The binder covers a largely helical surface of Cyclin Y-like 1, where nonpolar side chains are bordered by loops and charged residues. It is a 63-residue minibinder that meets this surface with an N-terminal loop and three helices. All structures and binding effects described here are computed estimates and would need to be confirmed by experiment.

Target sequence: MFALRDSDRSLDIFDEKLHPLSREPVPDDYSYVDPEHKLIYRFVRTLFSAAQLTAECAIVTLVYLERLLTYAELDICPANWKRIILGAILLASKVWDDQAVWNVDYCQILKDITVEDMNEMERQFLELLQFNINVPASVYAKYYFDLRQLADDNNLSFPLEPLNNQRAQKLEAISRLCEDKYKDLSRAAMRRSLSADNLIGVRRSNAVLS

Starting binder, which serves as the initial baseline: MKKKFSDDDFKQLVFAFLEALIYARIGKNPKSAKKIFSAFFKFIKSGSDDEEELLDLLDEVLE

In silico complex, binder last:
């Protein structure tokens, strides 16, 4: 990481003033004043505690957040960091556990976001990921061992064990099913659009060829 | 001998990592992640369970 990205660009769905999370007022200078690290830490801690999410889910959250930053070339900025984090947490919670927290449950925790707003944010988050939702066991293991190495470098024993084979296979299977489902829905929507364009294009193409 | 830390300490480690990633990306010093992890491990080694003490230490190292 050689340079910080300095961009004001963000999608409207991730802007916390255009799409509020809570009933607390958003300051007028929210988009250009960097949040204090304490605010960031407390936001993540509070959300994980309220939704009773596990440390393993936080590791999956890191996977999706880093993928988003890599694939979308989207810059995290003062206006969008809360909703970007929420999107990553939402997705991670759904692939980590069969009985994941539902979008309506997050709405009850945050109080000012509607289910429709959550659904749209989830959809745009998935599109930015290019629907790369699959978490192979090797990918989770990489993040796990990187964190374990940081603990080892500091003479601390890492308390979390690697996923056993059954749990790693479950994470990979659920995340792959989610990925396949959303890719199929995207292809179906694209095929429907192409079918409309294809009917128009077939007529134009036949005229040219003939 | 390596000092073990609790499941709550592990959650705090992962949350510190999330914070560091986000803080570095919002346009702060790109070495912020290393400083945040160093501060977190110093806090854990101290044996304190006061989360506000951690947050104050993070303020100090990130200035």
């Amino acid at each position: 990481m050689f340079a910080l990205r300095d961009s004001d660009r963000s999608l409207d769905i991730f802007d916390e003033k255009l799409h509020p999370l809570s009933r607390e007022p958003v300051p007028d200078d929210y988009s250009y004043v960097d949040p204090e690290h304490k605010l960031i830490y407390r936001f993540v801690r509070t959300l994980f505690s309220a939704a009773q999410l596990t440390a393993e889910c936080a590791i999956v959250t890191l996977v999706y957040l880093e993928r988003l930053l890599t694939y979308a070339e989207l810059d995290i900025c003062p206006a969008n960091w809360k909703r970007i984090i929420l999107g990553a947490i939402l997705l991670a919670s759904k692939v980590w556990d069969d009985q994941a927290v539902w979008n309506v449950d997050y709405c009850q925790i945050l109080k000012d976001i509607t289910v429709e707003d959550m659904n749209e944010m989830e959809r745009q988050f998935l599109e930015l990921l290019q629907f790369n939702i699959n978490v192979p066991a090797s990918v989770y293991a990489k993040y796990y061992f990187d964190l374990r190495q940081l603990a080892d470098d500091n003479n601390l024993s890492f308390p979390l064990e690697p996923l056993n084979n059954q749990r790693a296979q479950k994470l990979e299977a659920i995340s792959r099913l989610c990925e396949d489902k959303y890719k199929d829905l995207s292809r179906a929507a694209m095929r429907r659009s192409l079918s409309a364009d294809n009917l128009i294009g077939v007529r134009r193409s036949n005229a040219v060829l003939s | 001998m390596k000092k073990k830390f609790s499941d709550d300490d592990f959650k705090q480690l992962v949350f510190a990592f999330l914070e560091a990633l986000i803080y570095a990306r919002i346009g702060k010093n790109p070495k912020s992640a290393k400083k945040i992890f160093s501060a977190f491990f110093k806090f854990i080694k101290s044996g304190s369970d006061d989360e506000e003490e951690l947050l104050d230490l993070l303020d100090e190292v990130l200035e």

Checked in silico, K28I with P30Y looks like a large downgrade. Neither Lys28 nor Pro30, both in a binder loop, has a steady contact with the target, and the variant cannot be placed reliably, so contacts do not explain the result. Losing proline's rigidity or exposing two hydrophobic side chains may disturb the loop.

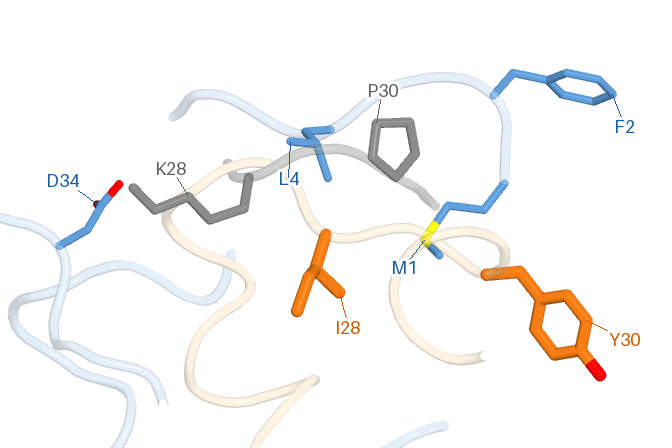
K28I and P30Y are laid onto the baseline pose near target Met1, Phe2, Leu4 and Asp34, with old side chains gray, new ones orange and target residues blue. Dashes in these pictures mark polar contacts in a single prediction; the text follows the consensus of the predictions, so the two can differ.

Predicted binding after F10W and D56L is about the same. In binder helix 1, Phe10 rests against target Ala55, Ile59, Phe158, Pro159 and Leu160. The larger tryptophan trades Pro159 for target Tyr144 and Leu147, suggesting room for either ring. In binder helix 3, Asp56 only grazes target Lys38, and leucine finds no lasting partner. Neither mutation is kept.

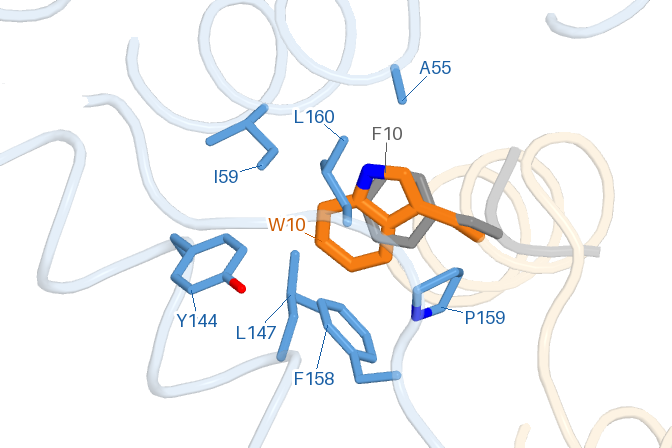
F10W is shown among target Ala55, Ile59, Tyr144, Leu147 and Phe158.

Modelled binding with R25M worsens. Arg25, at the end of binder helix 1, lies against target Leu69; methionine keeps that contact and adds target Ile76. The added nonpolar contact does not account for the decline, which may reflect the loss of a useful positive charge. Arg25 stays.

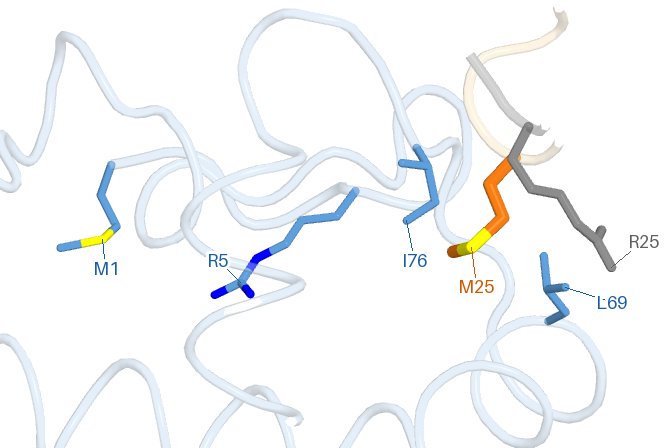
R25M is shown with target Met1, Arg5, Leu69 and Ile76.

K11Y in the binder is predicted to weaken binding to the target. Lys11 in helix 1 touches target Ala55, whereas tyrosine also reaches Thr54 and hydrogen-bonds to the target backbone at Leu53 and Ala55. These extra interactions leave the decline unexplained, and lysine is retained.

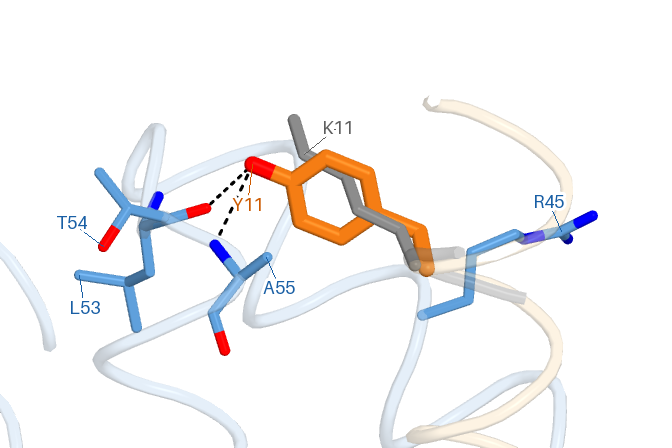
K11Y is shown beside target Arg45, Leu53, Thr54 and Ala55.

For the F17V and E19L variant, the modelled interface binds better. Both positions lie in binder helix 1. Val17 keeps phenylalanine's contact with target Leu62 but gives up Leu147, while Leu19 keeps glutamate's contacts with target His37 and Ile40 but gives up Tyr41. Binder Lys11 also gains a hydrogen bond to the backbone of target Leu53. Leucine may suit the nonpolar Ile40 better than a carboxylate does, although the two effects cannot be separated. This variant becomes the baseline.

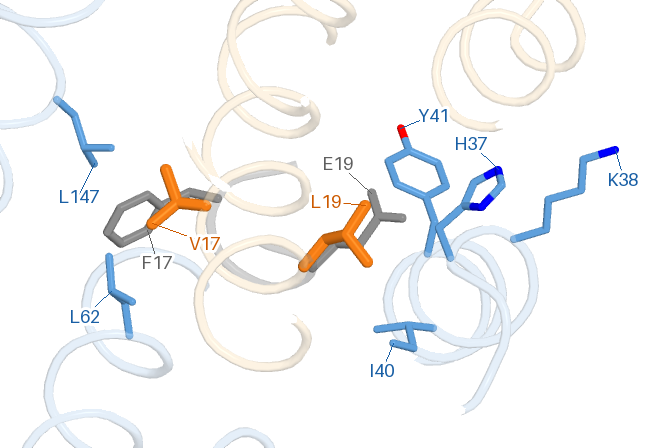
F17V and E19L are shown with target His37, Ile40, Tyr41, Leu62 and Leu147.

Evaluated in silico, K45Q with L58H looks like a downgrade. Lys45 in binder helix 2 hydrogen-bonds to the backbone of target Asn154, whereas glutamine only brushes Asn154 and Leu156. In binder helix 3, His58 meets target His37 as leucine did. The lost hydrogen bond, the more polar residue at 58, or both could be responsible, and the pair is dropped.

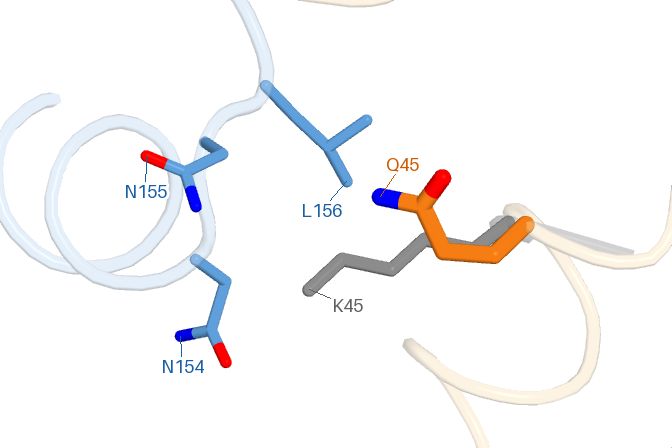
K45Q is shown beside target Asn154, Asn155 and Leu156.

Computed binding after S6T is essentially unchanged. Serine and threonine at this binder loop position both make only glancing contact with target Pro159, so the added methyl group appears to have little to act on. The baseline keeps Ser6.

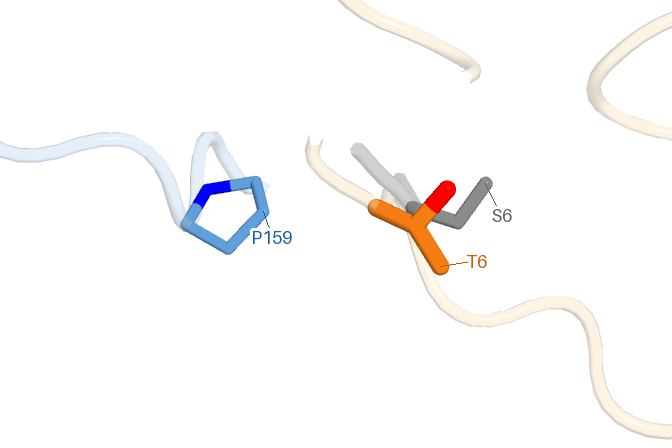
S6T is shown next to target Pro159.

Predicted binding with I26D and I44A worsens. Ile26, in the loop after binder helix 1, nestles among target Asp34, Pro35, Ile76, Cys77, Pro78 and Trp81. Aspartate retains only a faint contact with Ile76, and its charge is probably ill suited to a mostly nonpolar patch beside Asp34. In binder helix 2, shortening Ile44 to alanine nearly removes its contact with target Leu156. Either loss could matter, and neither mutation is carried forward.

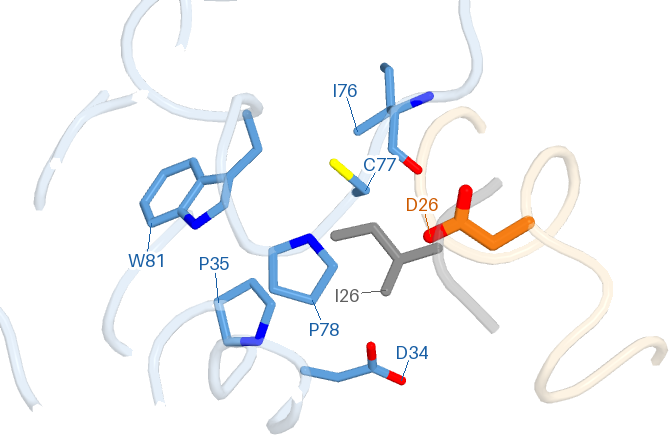
I26D is shown among target Asp34, Pro35, Ile76, Cys77, Pro78 and Trp81.

E51N and L55W in the binder together weaken computed binding to the target. In helix 3, Glu51 touches target Tyr41 and forms a salt bridge with Arg45, which the neutral asparagine scarcely reaches. Binder Trp55 keeps leucine's contacts with target Lys38 and Tyr41 but loses Arg42 and a backbone hydrogen bond to His37. The missing charge and the bulky indole may both loosen this helix's fit. The baseline is unchanged.

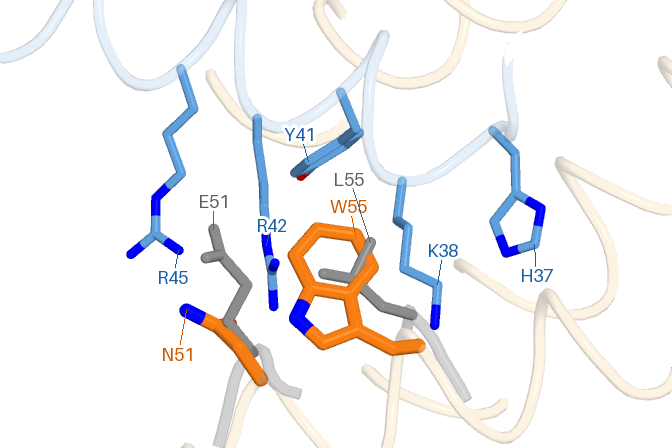
E51N and L55W are shown with target His37, Lys38, Tyr41, Arg42 and Arg45.

For the F41L and E51D variant, the interface is predicted to bind worse. Phe41 in binder helix 2 spans target Leu150, Ala151, Asn154 and Leu156, while leucine reaches only Asn154 and Leu156. Binder Asp51 preserves the salt bridge to target Arg45 and adds a hydrogen bond to target Tyr41. Reduced coverage by leucine is a plausible cause, though neither mutation is tested alone. Both are discarded.

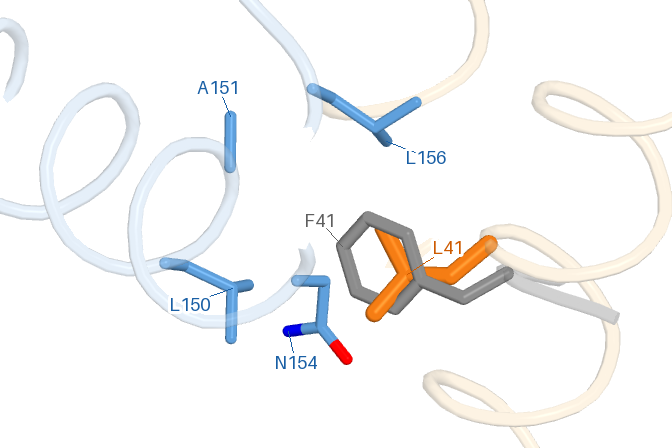
F41L is shown against target Leu150, Ala151, Asn154 and Leu156.

Checked in silico, K3Q with D59Q looks like a wash. In the binder's N-terminal loop, Gln3 touches target Leu156 as lysine did and adds main-chain hydrogen bonds with Asn155 and Ser157. In binder helix 3, Gln59 stays against target His37 but loses aspartate's side-chain hydrogen bond to it and the salt bridge to target Lys38. The changes may cancel, or each may be minor. Neither is adopted.

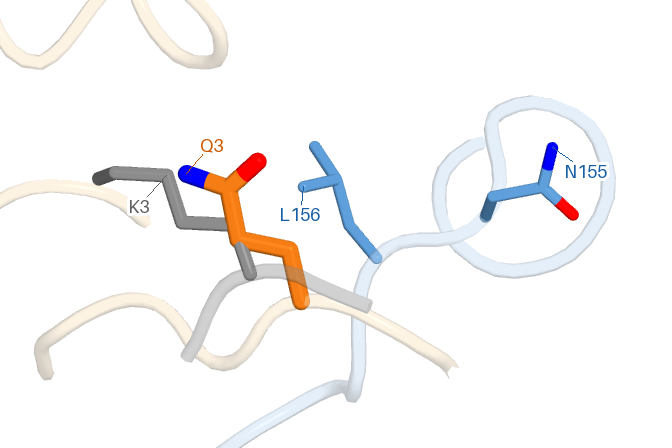
K3Q is shown beside target Asn155 and Leu156.

Modelled binding after I22W is weaker. Ile22 in binder helix 1 fits among target Ile40, Leu65, Ile76 and Ile85. Tryptophan leaves Leu65 and Ile85 for target Pro35, Cys77 and Trp81, while binder Ile26 loses target Pro35, Cys77 and Pro78. The indole seems too large for this pocket and appears to displace its neighbour, so Ile22 remains.

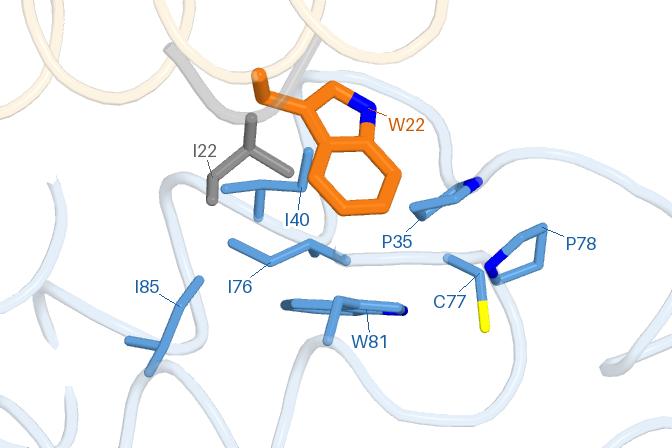
I22W is shown among target Pro35, Ile40, Ile76, Cys77, Trp81 and Ile85.

Predicted binding with F15I and L55F improves. In binder helix 1, Ile15 meets the same target residues as phenylalanine: Tyr41, Val44, Arg45 and Phe48. In binder helix 3, Phe55 retains target Lys38, Tyr41 and Arg42, though not the backbone hydrogen bond to His37. Target Arg45 also switches its salt bridge from binder Glu51 to binder Asp8. With such similar contacts, a better fit of shapes is a possible explanation, but it cannot be assigned to either mutation. Both enter the baseline.

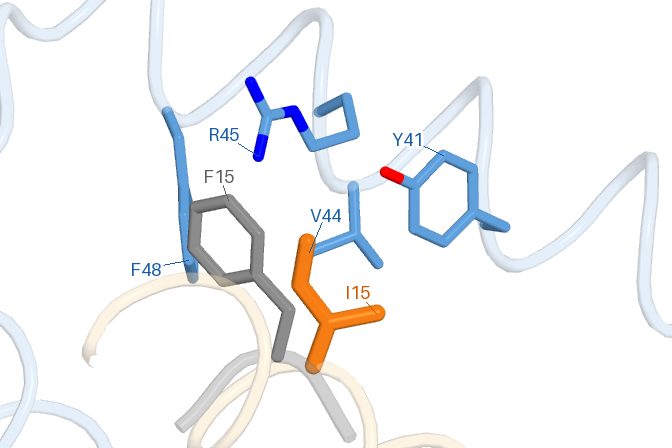
F15I is shown with target Tyr41, Val44, Arg45 and Phe48.

R25L and L58P in the binder are predicted to weaken binding greatly. In the baseline, Arg25 lies against target Leu69 and Ile76, and binder Leu58 against target His37. The variant yields no dependable bound arrangement to compare. Proline probably disrupts helix 3, and removing the charge at 25 may add a cost, as R25M suggests. The pair is rejected.

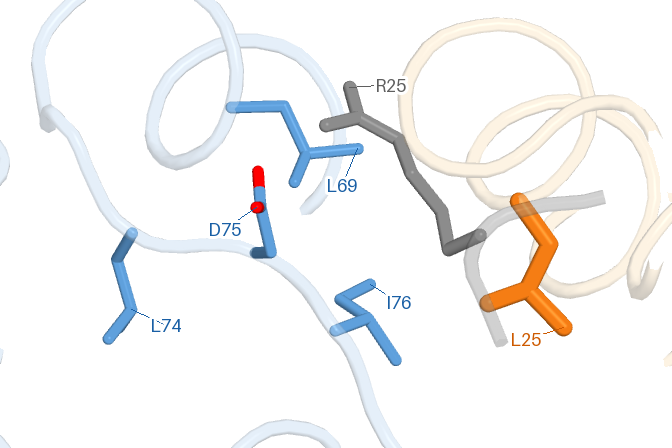
R25L is shown near target Leu69, Leu74, Asp75 and Ile76.

For the F5M variant, the computed interface binds better. In the binder's N-terminal loop, methionine keeps phenylalanine's contacts with target Leu156, Phe158 and Pro159 and its main-chain hydrogen bond with Ser157, but no longer leans on Ala151 or Ser157. Binder Lys4 now touches Ser157, and binder Phe10 exchanges target Leu147 for Ala58. A flexible side chain may let the loop settle more comfortably. The mutation is kept.

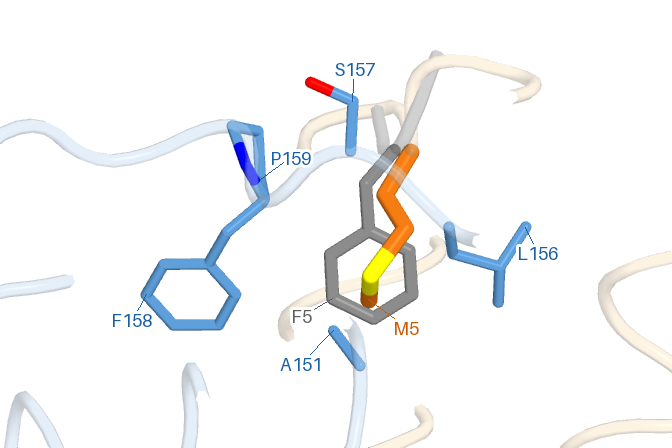
F5M is shown with target Ala151, Leu156, Ser157, Phe158 and Pro159.

The best design overall carries F5M, F15I, F17V, E19L and L55F. It is predicted to bind far better than the starting binder, and its interface is modelled with confidence.

Final binder sequence: MKKKMSDDDFKQLVIAVLLALIYARIGKNPKSAKKIFSAFFKFIKSGSDDEEELFDLLDEVLE

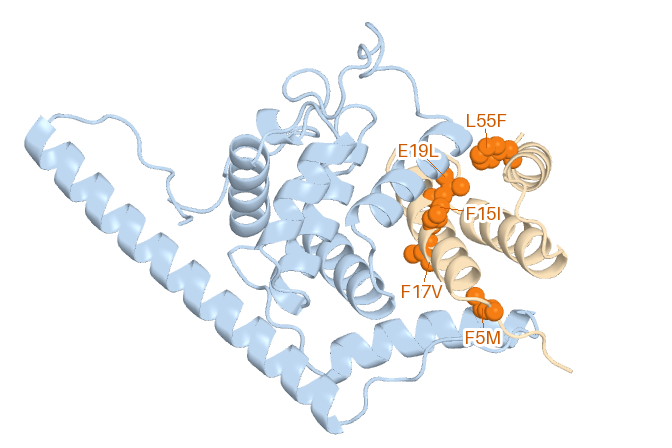
The final complex is shown with the target pale blue, the binder pale orange and the side chains that differ from the start as orange spheres.

The predictions favor a binder whose helix 1 presents a nonpolar face of mostly moderate-sized side chains. Ile15 sits against target Val44 and Phe48, Val17 and Leu18 against target Leu62, and Leu19 and Ile22 against target Ile40, with binder Ile26 extending this face to the target loop around Ile76. Aromatic rings are accommodated at binder position 10 near target Ile59, at 41 near target Leu150, and at 55 near target Tyr41. Along the target loop from Leu156 to Pro159, methionine is preferred to phenylalanine at binder position 5, the only gain traced to a single mutation.

Around this core, the predictions favor keeping charged binder residues: Lys11, Arg25 (paired with target Asp75 in the final model), Lys45 at the backbone of target Asn154, and acidic side chains facing target Arg42 and Arg45. They disfavor tryptophan at binder position 22, tyrosine at 11 and methionine at 25, even though each makes new contacts. On the less certain evidence of paired mutations, they also argue against a negative charge at 26, smaller side chains at 41 and 44, tryptophan at 55, hydrophobic replacements at 28 and 30, and proline within helix 3.